# Reading a nanobody interface with a fungal VWFA domain protein

The target is a VWFA domain-containing protein from Agaricomycetes: MDLIRRITGTPKSSSHGDGLPDYNTEQALQVLRDYDIVFLVDDSGSMYGSRWAEAGRALAGVTRTAAQYDSNGVDIYFLNSPTHGLSMTSEADVMKLFQSIEPYGPTPTGDRLDRLMGMYLTYMEGARTQNMAPPKPINFIVITDGVATDDVTSVIVNAANRLERNNALLSQLGIQFFQIGNDSAATKSLKQLDNELTEKYKIRDIVDTTPYKKKPLTEKAIIKVLLGGINRRVDKQGGGAVLQK

The starting binder is a nanobody (VHH): EVQLVESGGGVVQPGGSLRLSCAASGFTFSERYMYWYRQAAGIERELIASITSSGLAEYVDSVKGRFTISRDNSENTMYLQMNSLRAEDTGLYYCAADEPHKFFRNGGFTKLYWGQGTLVTVSS

Backbone model:
């Protein structure tokens, strides 16, 4: 604990703007080995063009970095397309996956997230009743440029309640929302989602939101927010801060 | 052959302390998630603390602040420091190790190895 905290908490610089330290040190990145990363990528029509290229590059970068620490790689799903990549470890394969998809359709964030989390939560519930290990802790990273066309709040509240009823550790399941593009309605929607969950529903703390911050979405930004969320949740569960201060 | 051997259990008065150890062999200890579970009479075995391969520790609310899980990868040993012990902490304490697998790749199956358990009695 003390070694990890000292090593992970003293980055050379921070350019993210969220107040968190830079997590690009070798020791901080070791944490990536401990958590499944599942991307859920908005492939709606508005993603066509530069937003799609931006998303592909960011995810290819995260995949390359994660593979250095976890040979099982990352999983990539899309809101509309049934195409997906499991256990991806290759930057080139991620780019090929994005090239195989033509963004089209609505933004069914709630439905797709519900299906993926539902499979995971059903397994977790069964494992607990059978006195088996919980599944590997997981983080769903949602990349979107717009307002969801369906109800995301109720999906998250239900998942949080299932986790709470099963006494899951706080880091068992996390959800990180990242805005791509500069749509002001999408920015407002993500801020409102975070506020609504906290103030109206008062559920366990499993969601982080990163609205548009006047710069492109990058691999480093995604990793920084992911590691920061893990650190905050582990600290709340008595493990102490993974990252210095 | 995977082996997990707990030690350090015993009888202690309320408010006292104990330190449990779990010596591991037969697998790559540094790559495993490690756990402490306990089982009181008539109750199902419950997870009380976990520590990831990178050293991230988490606790259930009933032990948070009183118990500390740690690991020494060079000695292939996990520990549980138990302070401020209460009567309700009485039970059989098991260490466990898993082989963490990606959920969607492997269908979620998690292989769990168990120790034999060490008895902790907090006498009033």
């Amino acid at each position: 604990m003390d070694l990890i905290r000292r090593i992970t908490g003293t980055p050379k610089s921070s350019s993210h703007g969220d107040g968190l330290p830079d997590y690009n040190t070798e020791q901080a990145l070791q944490v990536l080995r401990d958590y499944d990363i599942v991307f859920l990528v908005d492939d709606s029509g508005s993603m066509y063009g530069s937003r799609w290229a931006e998303a592909g590059r960011a995810l290819a970068g995260v995949t390359r970095t994660a593979a250095q620490y976890d040979s099982n790689g990352v999983d990539i799903y899309f809101l509309n397309s049934p195409t997906h990549g499991l256990s991806m470890t290759s930057e080139a394969d991620v780019m090929k996956l994005f090239q195989s998809i033509e963004p089209y359709g609505p933004t069914p964030t709630g439905d797709r997230l519900d299906r993926l989390m539902g499979m995971y939560l059903t397994y977790m519930e069964g494992a607990r009743t059978q006195n088996m290990a919980p599944p590997k802790p997981i983080n769903f990273i949602v990349i979107t440029d717009g307002v969801a066309t369906d109800d995301v709040t109720s999906v998250i509240v239900n998942a949080a309640n299932r986790l709470e009823r099963n006494n899951a550790l706080l880091s068992q399941l996390g959800i990180q929302f990242f805005q791509i593009g500069n749509d002001s309605a999408a920015t407002k929607s993500l801020k409102q989602l975070d506020n609504e969950l906290t103030e109206k529903y008062k559920i366990r703390d499993i969601v982080d939101t990163t609205p548009y911050k006047k710069k492109p979405l990058t691999e480093k930004a995604i990793i920084k927010v992911l590691l920061g969320g893990i650190n905050r949740r582990v600290d709340k569960q008595g493990g102490g801060a993974v990252l210095q201060k | 052959e995977v082996q997990l051997v707990e030690s350090g259990g015993g009888v202690v008065q309320p408010g006292g302390s104990l330190r449990l150890s779990c010596a591991a062999s037969g697998f790559t200890f540094s790559e495993r998630y490690m756990y402490w579970y306990r089982q009181a009479a008539g109750i199902e075995r419950e997870l009380i603390a976990s520590i990831t391969s990178s050293g991230l520790a988490e606790y259930v609310d009933s032990v948070k602040g009183r118990f500390t899980i740690s690991r020494d990868n060079s000695e292939n040993t996990m520990y549980l420091q138990m302070n401020s012990l209460r009567a309700e902490d009485t039970g059989l304490y098991y260490c466990a190790a898993d082989e963490p697998h990606k959920f969607f790749r492997n269908g979620g199956f998690t292989k769990l190895y168990w120790g034999q358990g060490t008895l902790v009695t907090v006498s009033s």

In the starting complex, the binder's CDR1 and CDR2 meet around target Asp34, which sits on a helix. CDR2 also reaches the target loop carrying Leu169 and Ser171. CDR3 spreads across the target's acidic Asp36 and Asp75, the helix bearing Tyr123, and the loop from Met132 to Pro137.

All structures and binding outcomes here are computed rather than measured. Residues are numbered sequentially along each chain, not by an antibody scheme. Each variant is built on, and compared with, the best design so far, called the baseline.

## 1. p.Tyr33Phe

Binder Tyr33, in CDR1, rests against target Asp34 and Pro137 and hydrogen-bonds to the Asp34 backbone. Carrying p.Tyr33Phe, the binder forms a predicted interaction stronger than that of the starting design, and this variant becomes the baseline.

Phenylalanine keeps both packing contacts without the hydrogen bond, and binder Ser53 also loses a bond to target Asp34. The ring seems to be what matters, while the hydroxyl may cost more to strip of water than its bond repays.

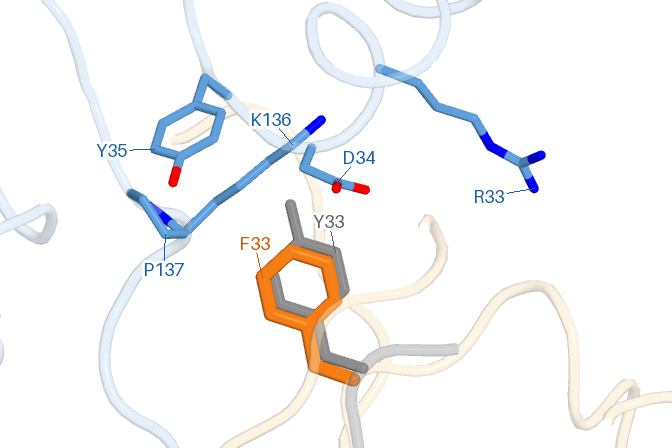
Binder p.Tyr33Phe, with the old side chain in gray, the new in orange, and target residues including Asp34 and Pro137 in blue. The close-ups each come from a single predicted structure, whose polar contacts are dashed; the text goes by what most predictions agree on, which may be fewer bonds.

## 2. p.Thr52Leu

In CDR2, binder Thr52 touches target Asp34 and hydrogen-bonds to it. Once p.Thr52Leu is made, the modelled interaction is strengthened, and the mutation is kept.

Leucine lies against both Asp34 and Tyr35 of the target. Binder Ser53 regains its bond to target Asp34, while binder Phe33 and Ser54 pick up target Lys136 and Val31, respectively. The larger nonpolar side chain probably fills this space more snugly.

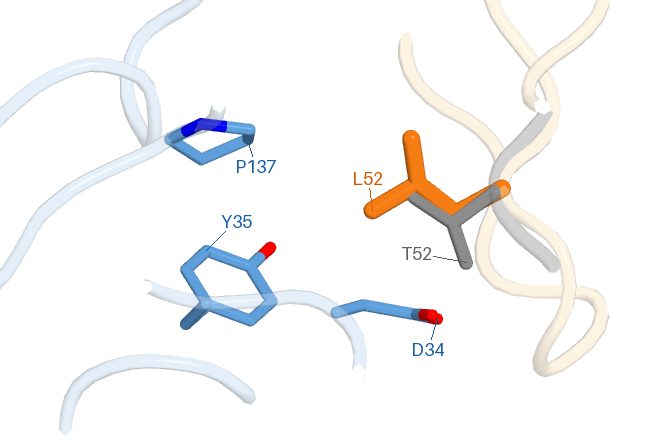
Binder p.Thr52Leu beside target Asp34, Tyr35 and Pro137.

## 3. p.Ser53Thr

Binder Ser53, next along CDR2, hydrogen-bonds to target Asp34. The binder bearing p.Ser53Thr is predicted to stick about as well as the baseline, so serine stays.

Threonine keeps that bond and adds one through its backbone. Both residues offer a hydroxyl, which may be all the aspartate needs.

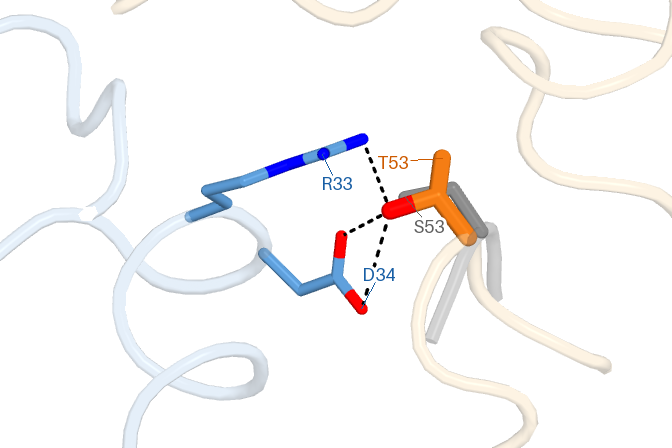
Binder p.Ser53Thr with target Arg33 and Asp34.

## 4. p.Tyr59Asn

Binder Tyr59, in CDR2, leans on target Gly238 and shares a backbone hydrogen bond with target Gln237. For p.Tyr59Asn, the prediction is that binding is flat, and the baseline stands.

Asparagine bonds to target Asp235 instead, as does the backbone of binder Ala57, while binder Lys64 loses its bond to target Lys236. The exchanges appear to cancel.

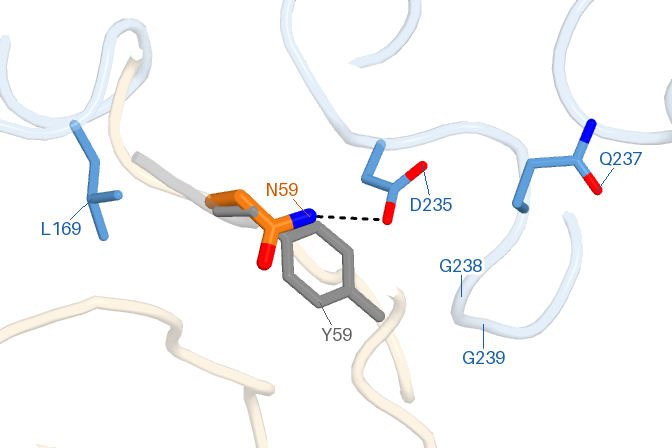
Binder p.Tyr59Asn near target Asp235, Gln237 and Gly238.

## 5. p.Lys102Val

Binder Lys102, in CDR3, forms salt bridges with target Asp36 and Asp75, bonds to the target's Gly73 backbone, and touches its Asn72 and Ser87. The model suggests that p.Lys102Val leaves affinity about where it was, so lysine is retained.

Valine keeps only packing against target Asp36 and Asn72, but binder His101 gains contacts with target Tyr123 and Ala133. These may compensate, or the salt bridges may be worth little, as is common where water competes.

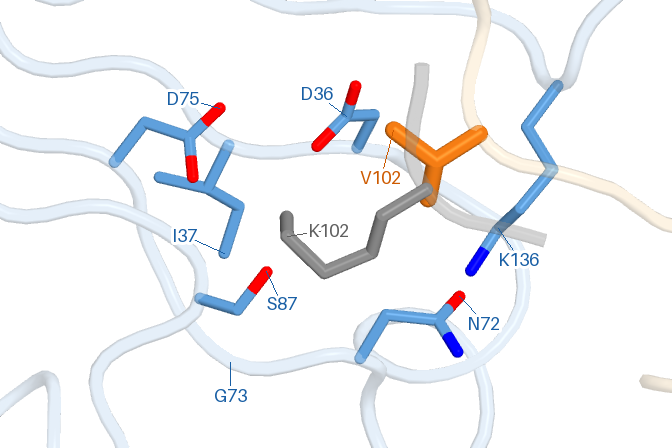
Binder p.Lys102Val among target Asp36, Asn72, Asp75 and their neighbors.

## 6. p.Asp98Ala

Binder Asp98, also in CDR3, sits against target Ala133. Carrying p.Asp98Ala, the binder is expected to engage the target more strongly than the baseline does, and the mutation is carried forward.

Alanine only grazes target Ala133, and binder Lys102 loses its salt bridge to target Asp36, so new contacts do not explain the gain. Removing a carboxylate from beside a nonpolar stretch of loop may relieve a desolvation penalty.

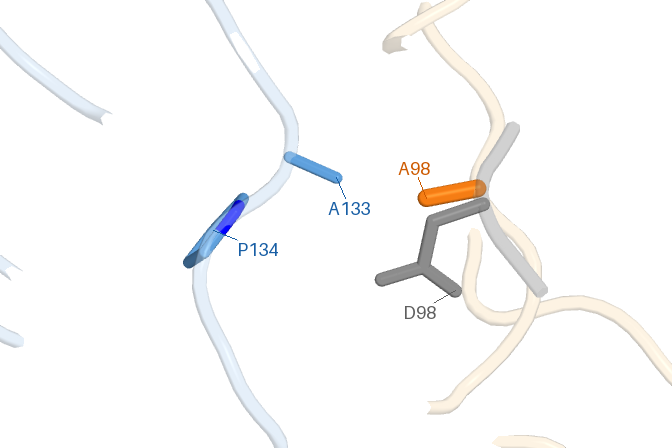
Binder p.Asp98Ala next to target Ala133 and Pro134.

## 7. p.Phe33Arg

Back in CDR1, binder Phe33 now contacts target Asp34 and Lys136. Once p.Phe33Arg is made, the predicted interaction is severely undermined, and the variant is set aside.

Arginine lies along target Lys136 and Pro137, with no salt bridge to Asp34, and binder Pro100 loses its contact with that lysine. Placing a positive charge beside another, in place of a flat ring, is a likely cause.

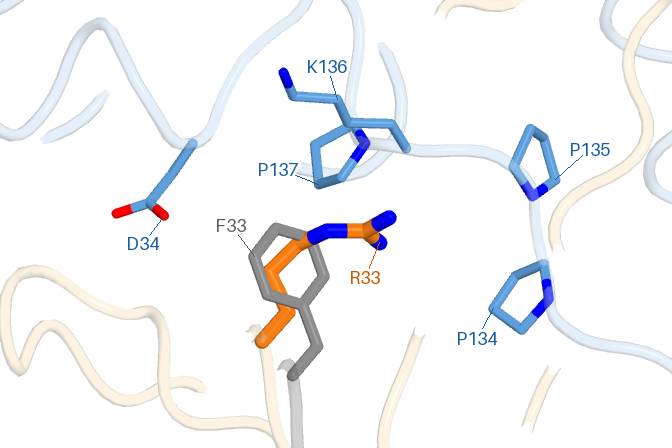
Binder p.Phe33Arg with target Asp34, Lys136 and Pro137.

## 8. p.Leu112Tyr

Binder Leu112, late in CDR3, covers target Met132 and Ala133. The binder bearing p.Leu112Tyr is computed to hold on about as well as the baseline, which is unchanged.

Tyrosine covers the same pair, with small contact shifts elsewhere. Either bulky side chain apparently serves.

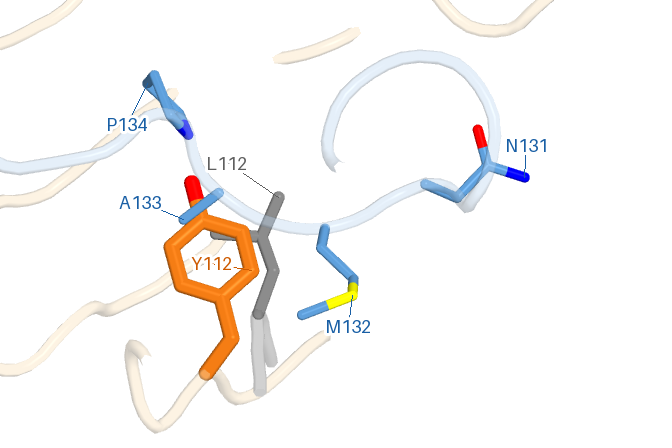
Binder p.Leu112Tyr along the target loop from Asn131 to Pro134.

## 9. p.Ser54Asn

Binder Ser54, in CDR2, nestles against target Gln30 and Val31 and bonds to target Asp34 through both backbone and side chain. The call for p.Ser54Asn is that predicted binding is sharply down, so serine remains.

Asparagine loses those bonds and merely brushes target Gln27, Val31 and Asp34. Binder Leu56 also parts from target Tyr35. A compact hydroxyl probably fits against this helix in a way the longer amide cannot.

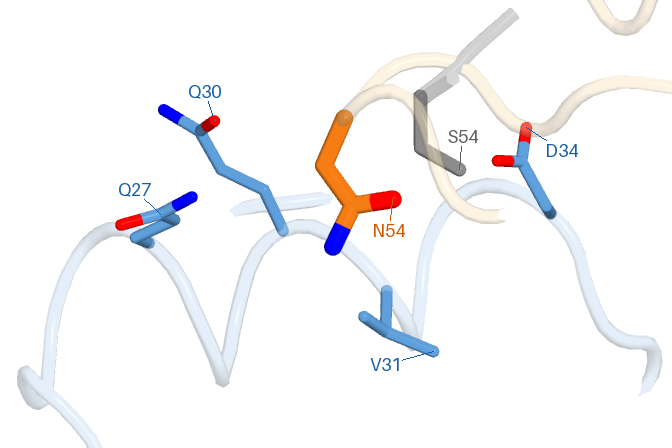
Binder p.Ser54Asn facing target Gln27, Gln30, Val31 and Asp34.

## 10. p.Phe33His

This mutation puts an imidazole in CDR1, where binder Phe33 meets target Asp34 and Lys136. The model suggests that p.Phe33His leaves affinity far lower than before, and phenylalanine stays.

Histidine touches target Asp34 but not Lys136, and binder Ser53 loses its backbone bond to the aspartate. Aromaticity alone seems insufficient when the ring is smaller and more polar.

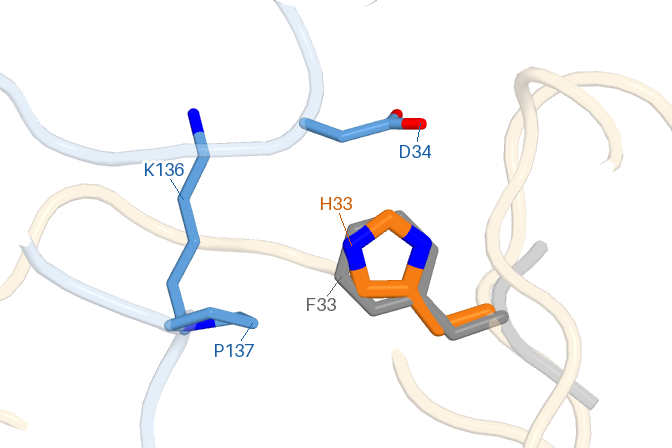
Binder p.Phe33His beside target Asp34, Lys136 and Pro137.

## 11. p.Phe33Gln

Here a flexible amide replaces the same binder ring against target Asp34 and Lys136. Carrying p.Phe33Gln, the binder forms a modelled interaction much weaker than the baseline's, and the mutation is dropped.

Glutamine bonds to the target's Asp34 backbone, as tyrosine does, but the ring's packing is gone. Taken together, the variants at this position suggest that nonpolar surface matters more than hydrogen bonding.

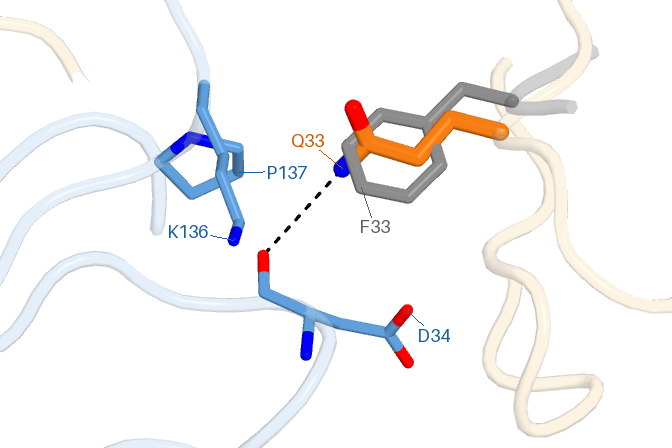
Binder p.Phe33Gln near target Asp34, Lys136 and Pro137.

## 12. p.Ser50Phe

Binder Ser50, at the start of CDR2, makes only glancing contact with target Leu169. Once p.Ser50Phe is made, the computed interaction is greatly weakened, so the baseline holds.

Phenylalanine does press against target Leu169, and no contact is lost, so the contacts do not account for the drop. The ring may be too bulky for the surrounding space.

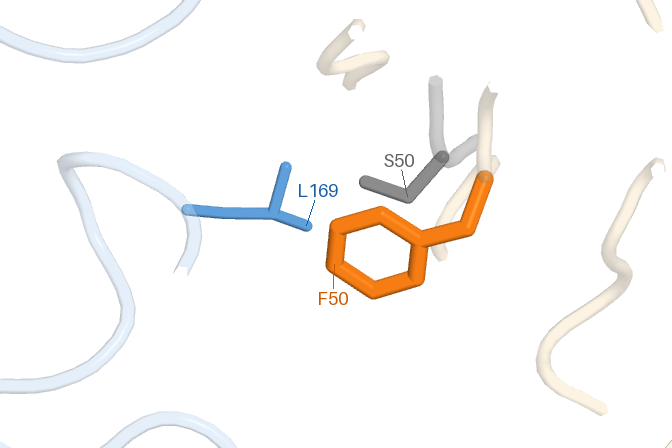
Binder p.Ser50Phe with target Leu169.

## 13. p.Phe104Trp

In the current baseline, binder Phe104 of CDR3 just skims target Asp75. The binder bearing p.Phe104Trp is expected to stick about as well as the baseline, and the mutation is not adopted.

Tryptophan hydrogen-bonds to target Asp75 and lies against it, Leu86 and Ser87. The cost of burying a partly polar surface may offset these additions.

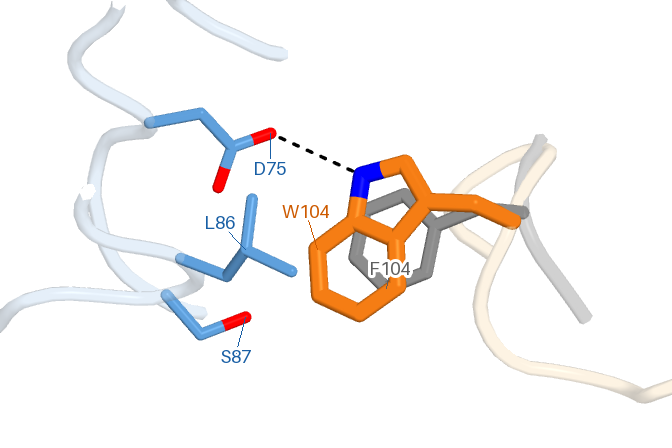
Binder p.Phe104Trp beside target Asp75, Leu86 and Ser87.

## 14. p.Gly108Phe

Binder Gly108, in CDR3, is scarcely in contact with target Tyr123. For p.Gly108Phe, predicted binding is flat, and glycine is kept.

The new residue bonds to target Tyr123 through its backbone, but its ring finds no target surface to rest on, which probably explains the indifference.

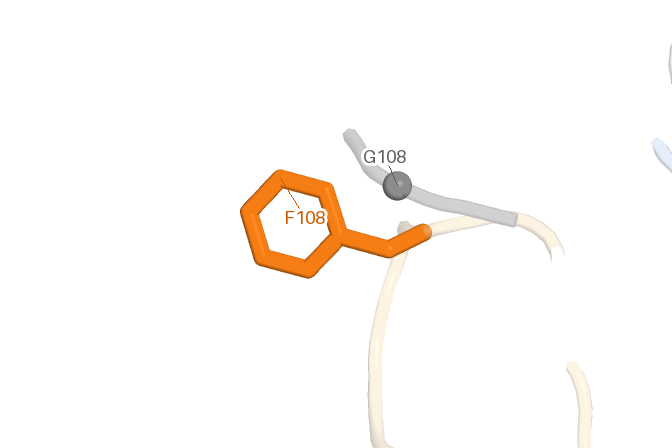
Binder p.Gly108Phe, with no target residue near enough to draw.

## The final design and what the target favors

The best design combines p.Tyr33Phe/p.Thr52Leu/p.Asp98Ala and is predicted, with a confidently modelled interface, to bind far better than the start.

Its sequence is: EVQLVESGGGVVQPGGSLRLSCAASGFTFSERFMYWYRQAAGIERELIASILSSGLAEYVDSVKGRFTISRDNSENTMYLQMNSLRAEDTGLYYCAAAEPHKFFRNGGFTKLYWGQGTLVTVSS

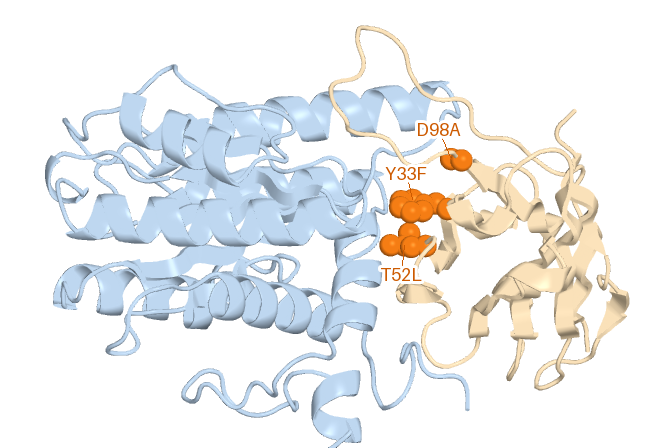
The final complex, with the target pale blue, the binder pale orange, and side chains that differ from the start as orange spheres.

The predictions favor a close fit around target Asp34. On the binder, that means a nonpolar aromatic ring at 33, leucine at 52 reaching target Tyr35, and a small hydroxyl at 54, with serine or threonine at 53. They also favor alanine over aspartate at binder position 98, beside target Ala133.

Binder Glu58 bonds to target Ser171, and binder His101, Phe103 and Phe109 gather around target Tyr123, although no variant tests these positions. Binder positions 59, 102, 104, 108 and 112 each tolerate the replacement tried, without benefit. The changes to avoid, by these predictions, are a polar or charged residue at 33, asparagine at 54, and a bulky ring at 50.